Nanobody side chains against an Allokutzneria DUF4232 protein

The nanobody covered a patch of strands and flanking loops on a DUF4232 domain-containing protein from Allokutzneria, where exposed valine and isoleucine side chains lay among charged residues. Nothing was measured at the bench: all structures and outcomes here were computed.

Target sequence: MNRNTVVRGITAAAVAFGGLAVATTGVANAGTPAPCTASELTATAGDGQQGQDPLFRQLVVEFKAKDGVHCQLKGLPGELTFYKDGKPIPVTPKVKDADRAQVIDVRGIDTATLIVDIPKDGAPVTPTDEVSFTLPSANADVIRLPYTAGVAETPTISPVIGPTG

Starting nanobody: QVQLQESGGGLVQPGGSLRLSCAASGSSFFVFKVGWYRQTPGNQRELVATIRGNGSTDYADSLKGRFTISRENAENTVYLQMNSLKPEDTAIYYCKYLVRLYDEPAEFYWGQGTQVTVSS

Predicted starting complex, target first:
Amino acid sequence: MNRNTVVRGITAAAVAFGGLAVATTGVANAGTPAPCTASELTATAGDGQQGQDPLFRQLVVEFKAKDGVHCQLKGLPGELTFYKDGKPIPVTPKVKDADRAQVIDVRGIDTATLIVDIPKDGAPVTPTDEVSFTLPSANADVIRLPYTAGVAETPTISPVIGPTG
Amino acid sequence: QVQLQESGGGLVQPGGSLRLSCAASGSSFFVFKVGWYRQTPGNQRELVATIRGNGSTDYADSLKGRFTISRENAENTVYLQMNSLKPEDTAIYYCKYLVRLYDEPAEFYWGQGTQVTVSS
């Protein structure tokens, strides 16, 4: 039998041999897609419904996988940093709900949501034009996004949320 | 606590239209995202459409152009307009909200479902 063609053998055959069997059984089905990289995602930022929370503005980031990608996120963003004119504005965020982190599958229109709470009033607001953080992923790639609403101490970060299966 | 009520399902002929509604009620809460899902017997729920707090939307590719998600903020109600319905659109339709009650973690809440049946 021509097993080497069979394995490409989506088309044909049985089974183009060899490495095929090894590769397919262990990898694709473990239910463990790779951790997301920044290049696999489109990240978009938007506010939640402004005006409903009297104390906080939310920076809401949506992560959508690019076509054909299935990858995973889990946990908190790292190295949250705000900017004005390229100059960093350091913050030391509070952490909320770290014990609630779950593995989030990102694929197709199943997206992951990251929420950063930023104090609204009652503290000095520093102007901003950009925000960055590392993905909640083992890859920890950097995401940079426009953000013009300003920042006050102390922002709160929480684990990424989304589909868990 | 947040409670969701889907409505607007029913029996419709092929080519017809329905508008589903999902009203959210309860304590003060903040809505981040709403999705519509559907489920046929023997299958997993599939995502139909989402609308985010900023109004942006996404759709399952196969349904784009026939289904439209929208939101009425004053009523905490999200709608799914379903046009040109086909027998394969027969399913139970569920809404799912991502919300935060004040001082609580953000959580997903599911509705109870509303049946849509497309047949002559």

Numbering ran sequentially along each chain, without an antibody scheme. Initially, binder Phe32 in CDR1 rested on target Val60 and Ile115, while binder Leu98 and Phe108 in CDR3 met target Ile161. Salt bridges joined binder Asp58 in CDR2 to target Lys64, and binder Arg100 in CDR3 to target Asp117.

The first variant changed binder phenylalanine 29 to leucine, phenylalanine 30 to valine, glycine 53 to serine and proline 105 to tyrosine, and was predicted to be affinity-enhancing. Ser53 settled against target Gly48, and Tyr105 inherited proline's contacts with target Asp97 and Arg100. Position 29 remained peripheral, while Val30 gave up phenylalanine's packing, so the contacts did not clearly explain the gain. This became the current lead.

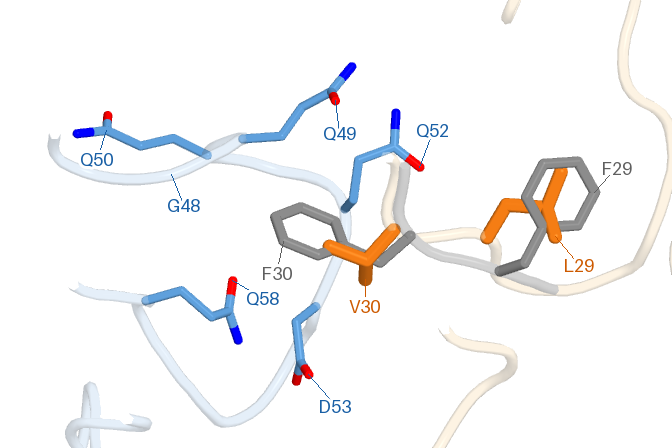
Phenylalanine 30 to valine and phenylalanine 29 to leucine, old side chains gray and new orange, near target Gln49, Gln52 and Gln58 in blue. Dashes in these pictures mark polar contacts in a single prediction; a bond that most other predictions lack is treated as absent in the text.

Due to changing aspartate 58 to glutamine and tyrosine 59 to phenylalanine, the modelled interaction was severely undermined. Neutral Gln58 lost the salt bridge to target Lys64, and binder Lys33 lost a hydrogen bond to target Thr113. Tyr59 had only grazed target Ile109, making the missing charge the likelier cause.

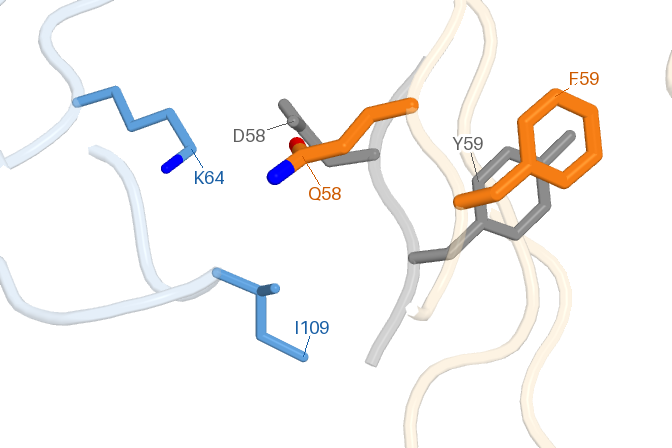
Aspartate 58 to glutamine and tyrosine 59 to phenylalanine, near target Lys64 and Ile109.

After binder arginine 100 went to tyrosine and tyrosine 102 to isoleucine, predicted affinity was far lower. The nanobody could not be placed reliably. Tyr102 had hardly touched the target, so suspicion fell on removing the positive charge that paired with target Asp117.

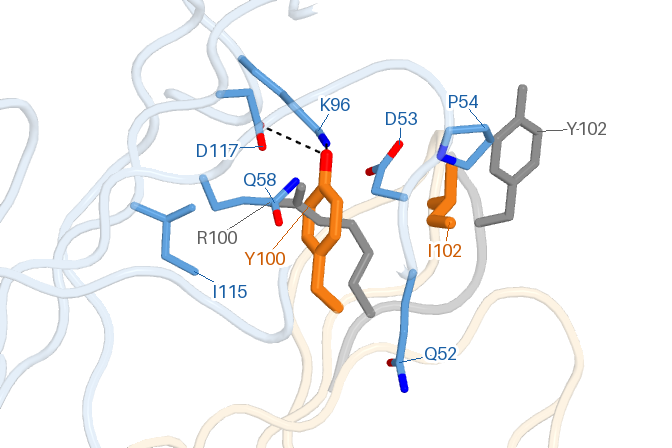
Binder arginine 100 to tyrosine and tyrosine 102 to isoleucine, near target Pro54, Lys96 and Asp117.

Following changes of leucine 29 to phenylalanine, phenylalanine 32 to tyrosine and serine 53 to leucine, predicted binding was enhanced. Tyr32 kept an aromatic ring on target Ile115 and exchanged Gln58 for Val60, a plausible hydrophobic match. The longer Leu53 reached target Gln50 as well as Gly48, position 29 stayed marginal, and binder Tyr37 gained a hydrogen bond to target Asp110. All three changes entered the current lead.

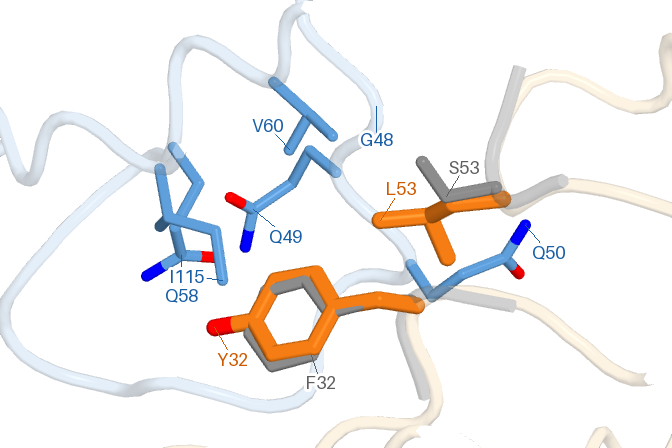
Phenylalanine 32 to tyrosine and serine 53 to leucine, near target Gly48, Val60 and Ile115.

Aspartate 58 to glutamate with tyrosine 105 to valine was predicted to be strongly affinity-reducing. No dependable complex emerged. Glutamate may have been too long for the site beside target Lys64, and valine may have fitted poorly against target Asp97 and Arg100.

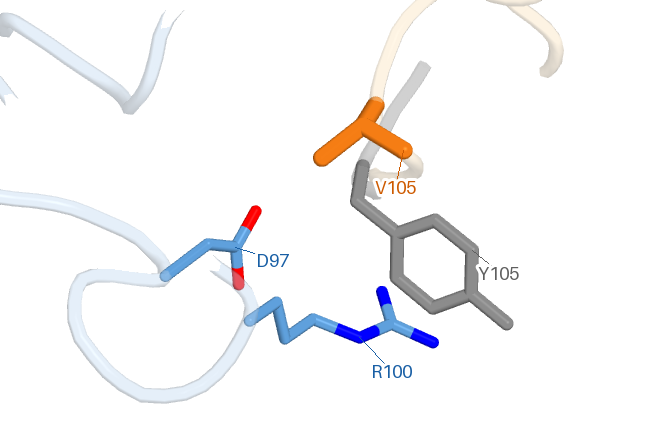
Tyrosine 105 to valine, near target Asp97 and Arg100.

Due to changing binder lysine 33 to arginine, arginine 100 to serine and tyrosine 105 to aspartate, the computed interaction was badly undermined. Its geometry was uncertain. Lys33 had bonded to target Glu62, Thr111 and Thr113, a network that bulkier arginine might disturb. Serine could not form a salt bridge with target Asp117, and aspartate risked repelling target Asp97.

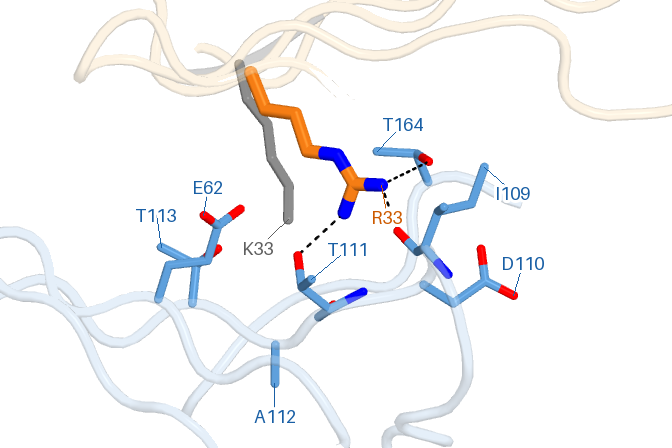
Lysine 33 to arginine, near target Glu62, Thr111 and Thr113.

After phenylalanine 29 went to histidine and tyrosine 105 to threonine, expected affinity was much lower. There was no trustworthy placement to inspect. Because Phe29 had only brushed target Gln52, losing the ring against target Asp97 and Arg100 seemed the likelier problem.

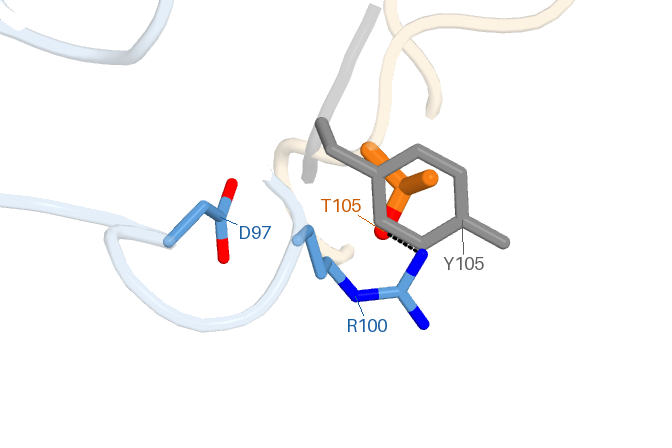
Tyrosine 105 to threonine, near target Asp97 and Arg100.

Following changes of aspartate 103 to lysine and alanine 106 to proline, modelled binding was enhanced. Lys103 took over from binder Glu104 a backbone hydrogen bond to target Lys96. Pro106 pressed against target Ile161, which alanine had only skimmed, and binder Tyr105 gained packing with target Ser158 and Pro159, plus a hydrogen bond to the latter's backbone. Proline restricts backbone motion and may have steadied CDR3. This variant became the current lead.

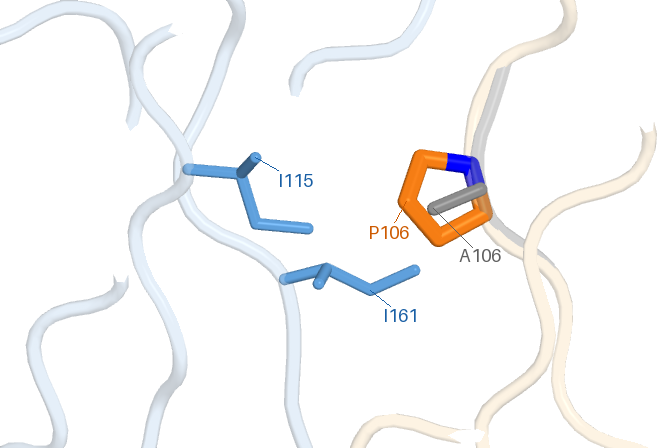
Alanine 106 to proline, near target Ile115 and Ile161.

The variant taking binder arginine 52 to lysine, tyrosine 59 to phenylalanine, arginine 100 to lysine and tyrosine 105 to proline was predicted to be sharply affinity-reducing. Its arrangement was unresolved. Proline could not supply tyrosine's hydrogen bonds to the target backbone at Pro159 and Val160. The lysines preserved charge, but perhaps not the arginines' reach toward target Ile109 and Asp117.

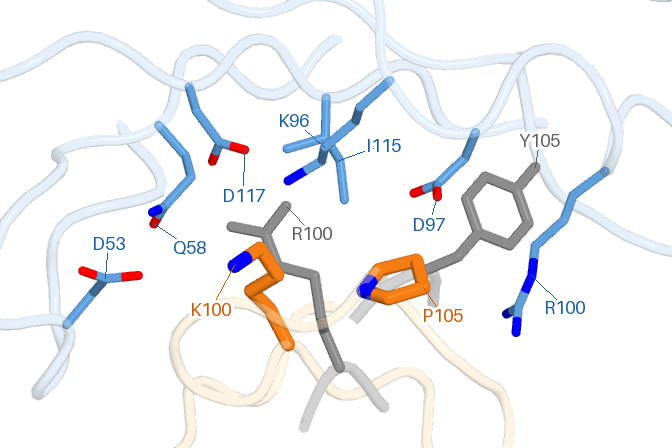
Binder tyrosine 105 to proline and arginine 100 to lysine, near target Asp97, Arg100 and Asp117.

Due to changing tyrosine 32 to leucine, leucine 53 to aspartate and aspartate 58 to arginine, the predicted interaction was greatly undermined. Leu32 lost the ring's packing against target Val60 and Ile115, and Arg58 put a like charge beside target Lys64 in place of a salt bridge. New bonds, including one from Asp53 to the backbone of target Gln49, apparently could not compensate.

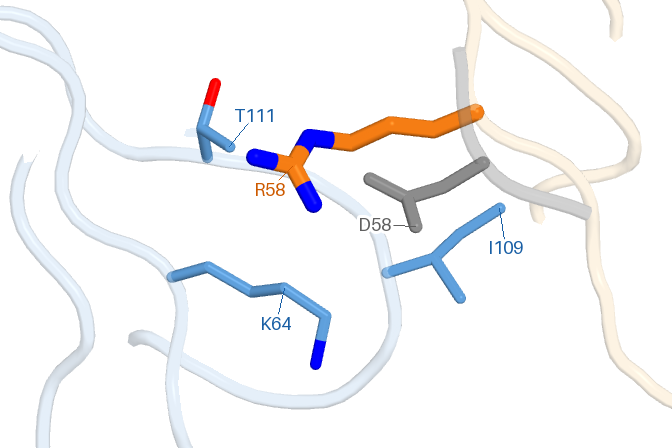
Aspartate 58 to arginine, near target Lys64, Ile109 and Thr111.

After valine 30 went to isoleucine, lysine 103 to alanine and glutamate 104 to alanine, computed affinity was lower. Ile30 lost valine's fit against target Gln49, and binder Tyr105 slipped off target Ser158. Position 104 stayed marginal, and Ala103 kept the backbone bond to target Lys96, which evidently did not require lysine.

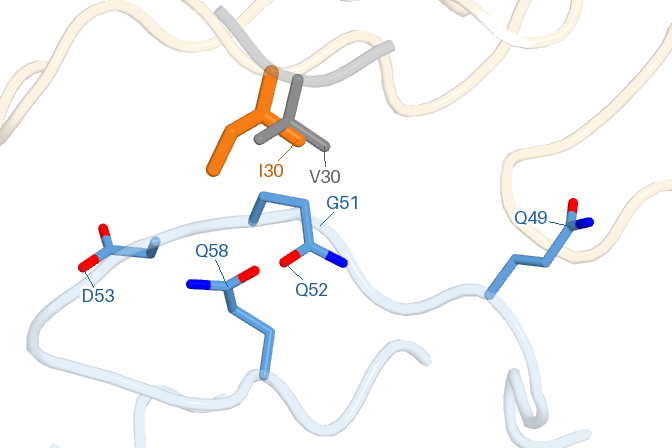
Valine 30 to isoleucine, near target Gln49, Gln52 and Gln58.

Following changes of valine 30 to asparagine, lysine 33 to leucine, leucine 53 to serine and aspartate 58 to isoleucine, predicted binding was greatly reduced. The nanobody found no convincing position. Hydrophobic residues at 33 and 58 could not maintain the salt bridges to target Asp110 and Lys64, and the other changes may have loosened packing around target Gln49.

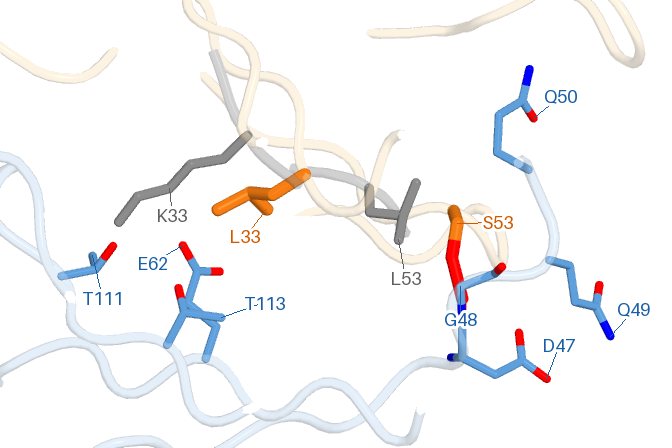
Leucine 53 to serine and lysine 33 to leucine, near target Gly48, Gln49 and Thr111.

Combining valine 31 to isoleucine, tyrosine 32 to histidine, arginine 52 to lysine and glutamate 104 to glycine was computed to be strongly affinity-reducing. The new contacts could not be trusted. Smaller, more polar histidine may have covered target Val60 and Ile115 poorly, lysine may have missed the backbone of target Ile109, and glycine could have loosened CDR3.

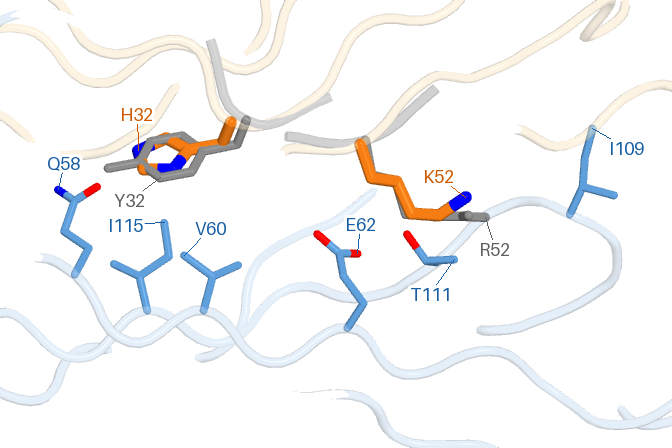
Tyrosine 32 to histidine and arginine 52 to lysine, near target Val60, Glu62 and Ile115.

Due to changing arginine 52 to phenylalanine, tyrosine 102 to glycine, lysine 103 to glycine and phenylalanine 108 to histidine, the modelled interaction was undermined. Phe52 still lay against target Glu62 but could not hydrogen-bond to Ile109. His108 left hydrophobic target Ile161 for the Gly162 backbone and residues beyond it. Gly102 made no lasting contact, while Gly103 retained its backbone bond.

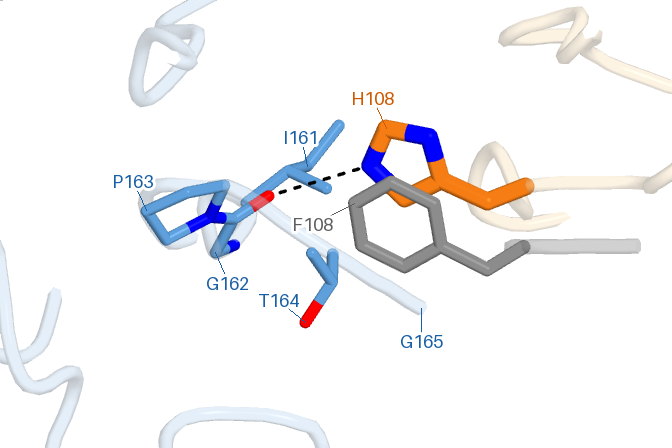
Phenylalanine 108 to histidine, near target Ile161, Gly162 and Pro163.

After valine 31 went to isoleucine, arginine 52 to phenylalanine and tyrosine 102 to glycine, predicted affinity was far lower than the current lead's. As in the preceding variant, the bond to target Ile109 vanished and binder Lys33 switched from target Asp110 to Glu62. Positions 31 and 102 lost only glancing contacts, leaving the steeper drop unexplained.

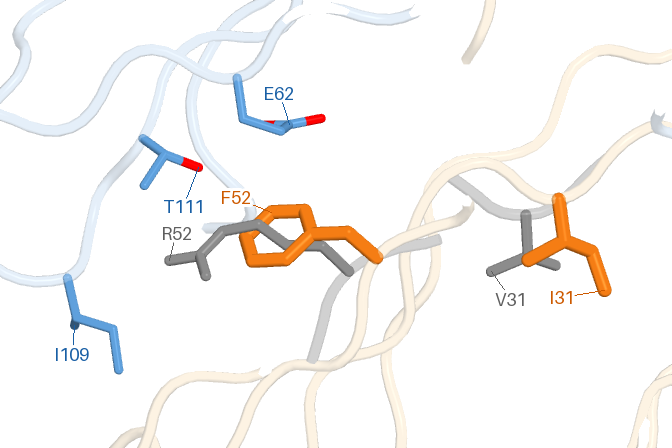
Arginine 52 to phenylalanine and valine 31 to isoleucine, near target Glu62 and Ile109.

Following changes of tyrosine 32 to valine, aspartate 58 to methionine and tyrosine 105 to lysine, expected binding was severely reduced. No credible complex formed. Removing two well-packed rings and the charged partner of target Lys64 could each have contributed, as could placing lysine near target Arg100.

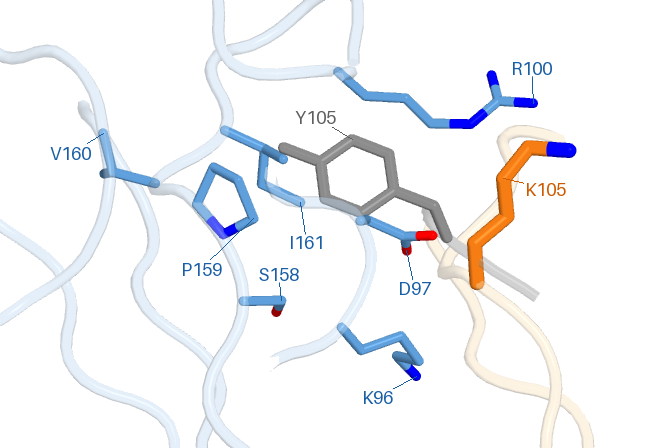
Tyrosine 105 to lysine, near target Asp97, Arg100 and Pro159.

The variant with leucine 53 to serine, aspartate 58 to glutamate, glutamate 104 to glutamine and tyrosine 105 to histidine was predicted to be strongly affinity-reducing. Glu58 touched target Lys64 without a salt bridge, suggesting that charge alone was insufficient. His105 bonded to target Arg100 but abandoned the stretch from Ser158 to Ile161. Ser53 lost leucine's packing, and Gln104 took over the backbone bond to target Lys96.

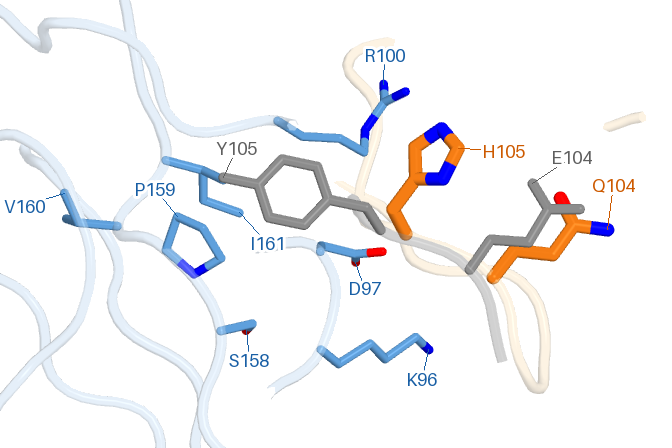
Tyrosine 105 to histidine and glutamate 104 to glutamine, near target Lys96, Arg100 and Pro159.

Due to changing phenylalanine 29 to methionine, threonine 50 to isoleucine, leucine 98 to tyrosine and phenylalanine 108 to leucine, the computed interaction was heavily undermined. The nanobody shifted, perhaps to accommodate the larger Tyr98, which lost contact with target Thr113. Leu108 left target Ile161, and binder Tyr37 and Leu47 parted from target Asp110. Ile50 remained marginal, and Met29 gained a backbone bond to target Gln52.

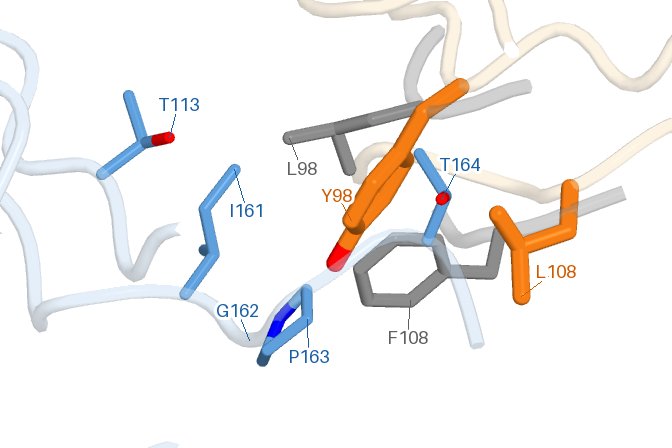
Leucine 98 to tyrosine and phenylalanine 108 to leucine, near target Thr113, Ile161 and Thr164.

The best design overall was the eighth variant, confidently modelled and predicted to be far better than the start. It carried Val30, Tyr32, Leu53, Lys103, Tyr105 and Pro106, with position 29 restored to phenylalanine.

Final nanobody: QVQLQESGGGLVQPGGSLRLSCAASGSSFVVYKVGWYRQTPGNQRELVATIRLNGSTDYADSLKGRFTISRENAENTVYLQMNSLKPEDTAIYYCKYLVRLYKEYPEFYWGQGTQVTVSS

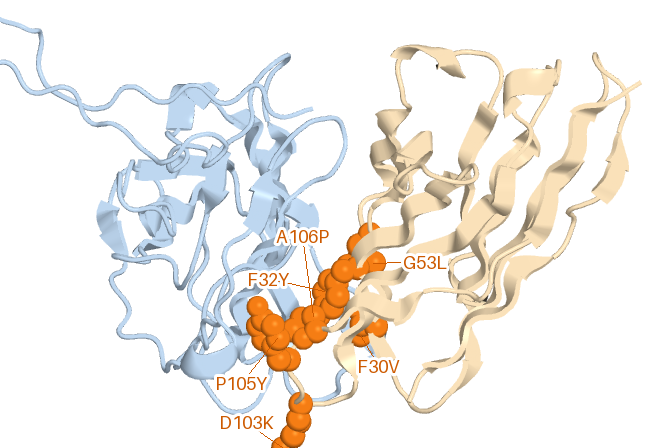
The whole final complex, with the target pale blue, the binder pale orange and side chains differing from the start as orange spheres.

Because changes always came in groups, preferences at single positions remained inferences. The predictions favored an aromatic ring at binder position 32 over target Val60 and Ile115, leucine at 53 against target Gly48, and binder Leu98, Pro106 and Phe108 around target Ile161. At binder position 105 they favored tyrosine, which combined broad packing with hydrogen bonds to the target backbone.

Around that packing, the predictions favored precisely matched polar partners: binder Lys33 with target Asp110 and Thr111, binder Arg52 with target Glu62 and the Ile109 backbone, binder Asp58 with target Lys64, and binder Arg100 with target Asp117. They argued against shrinking the rings at 32 and 105, enlarging Leu98, or replacing those charged binder residues, even with side chains of the same charge.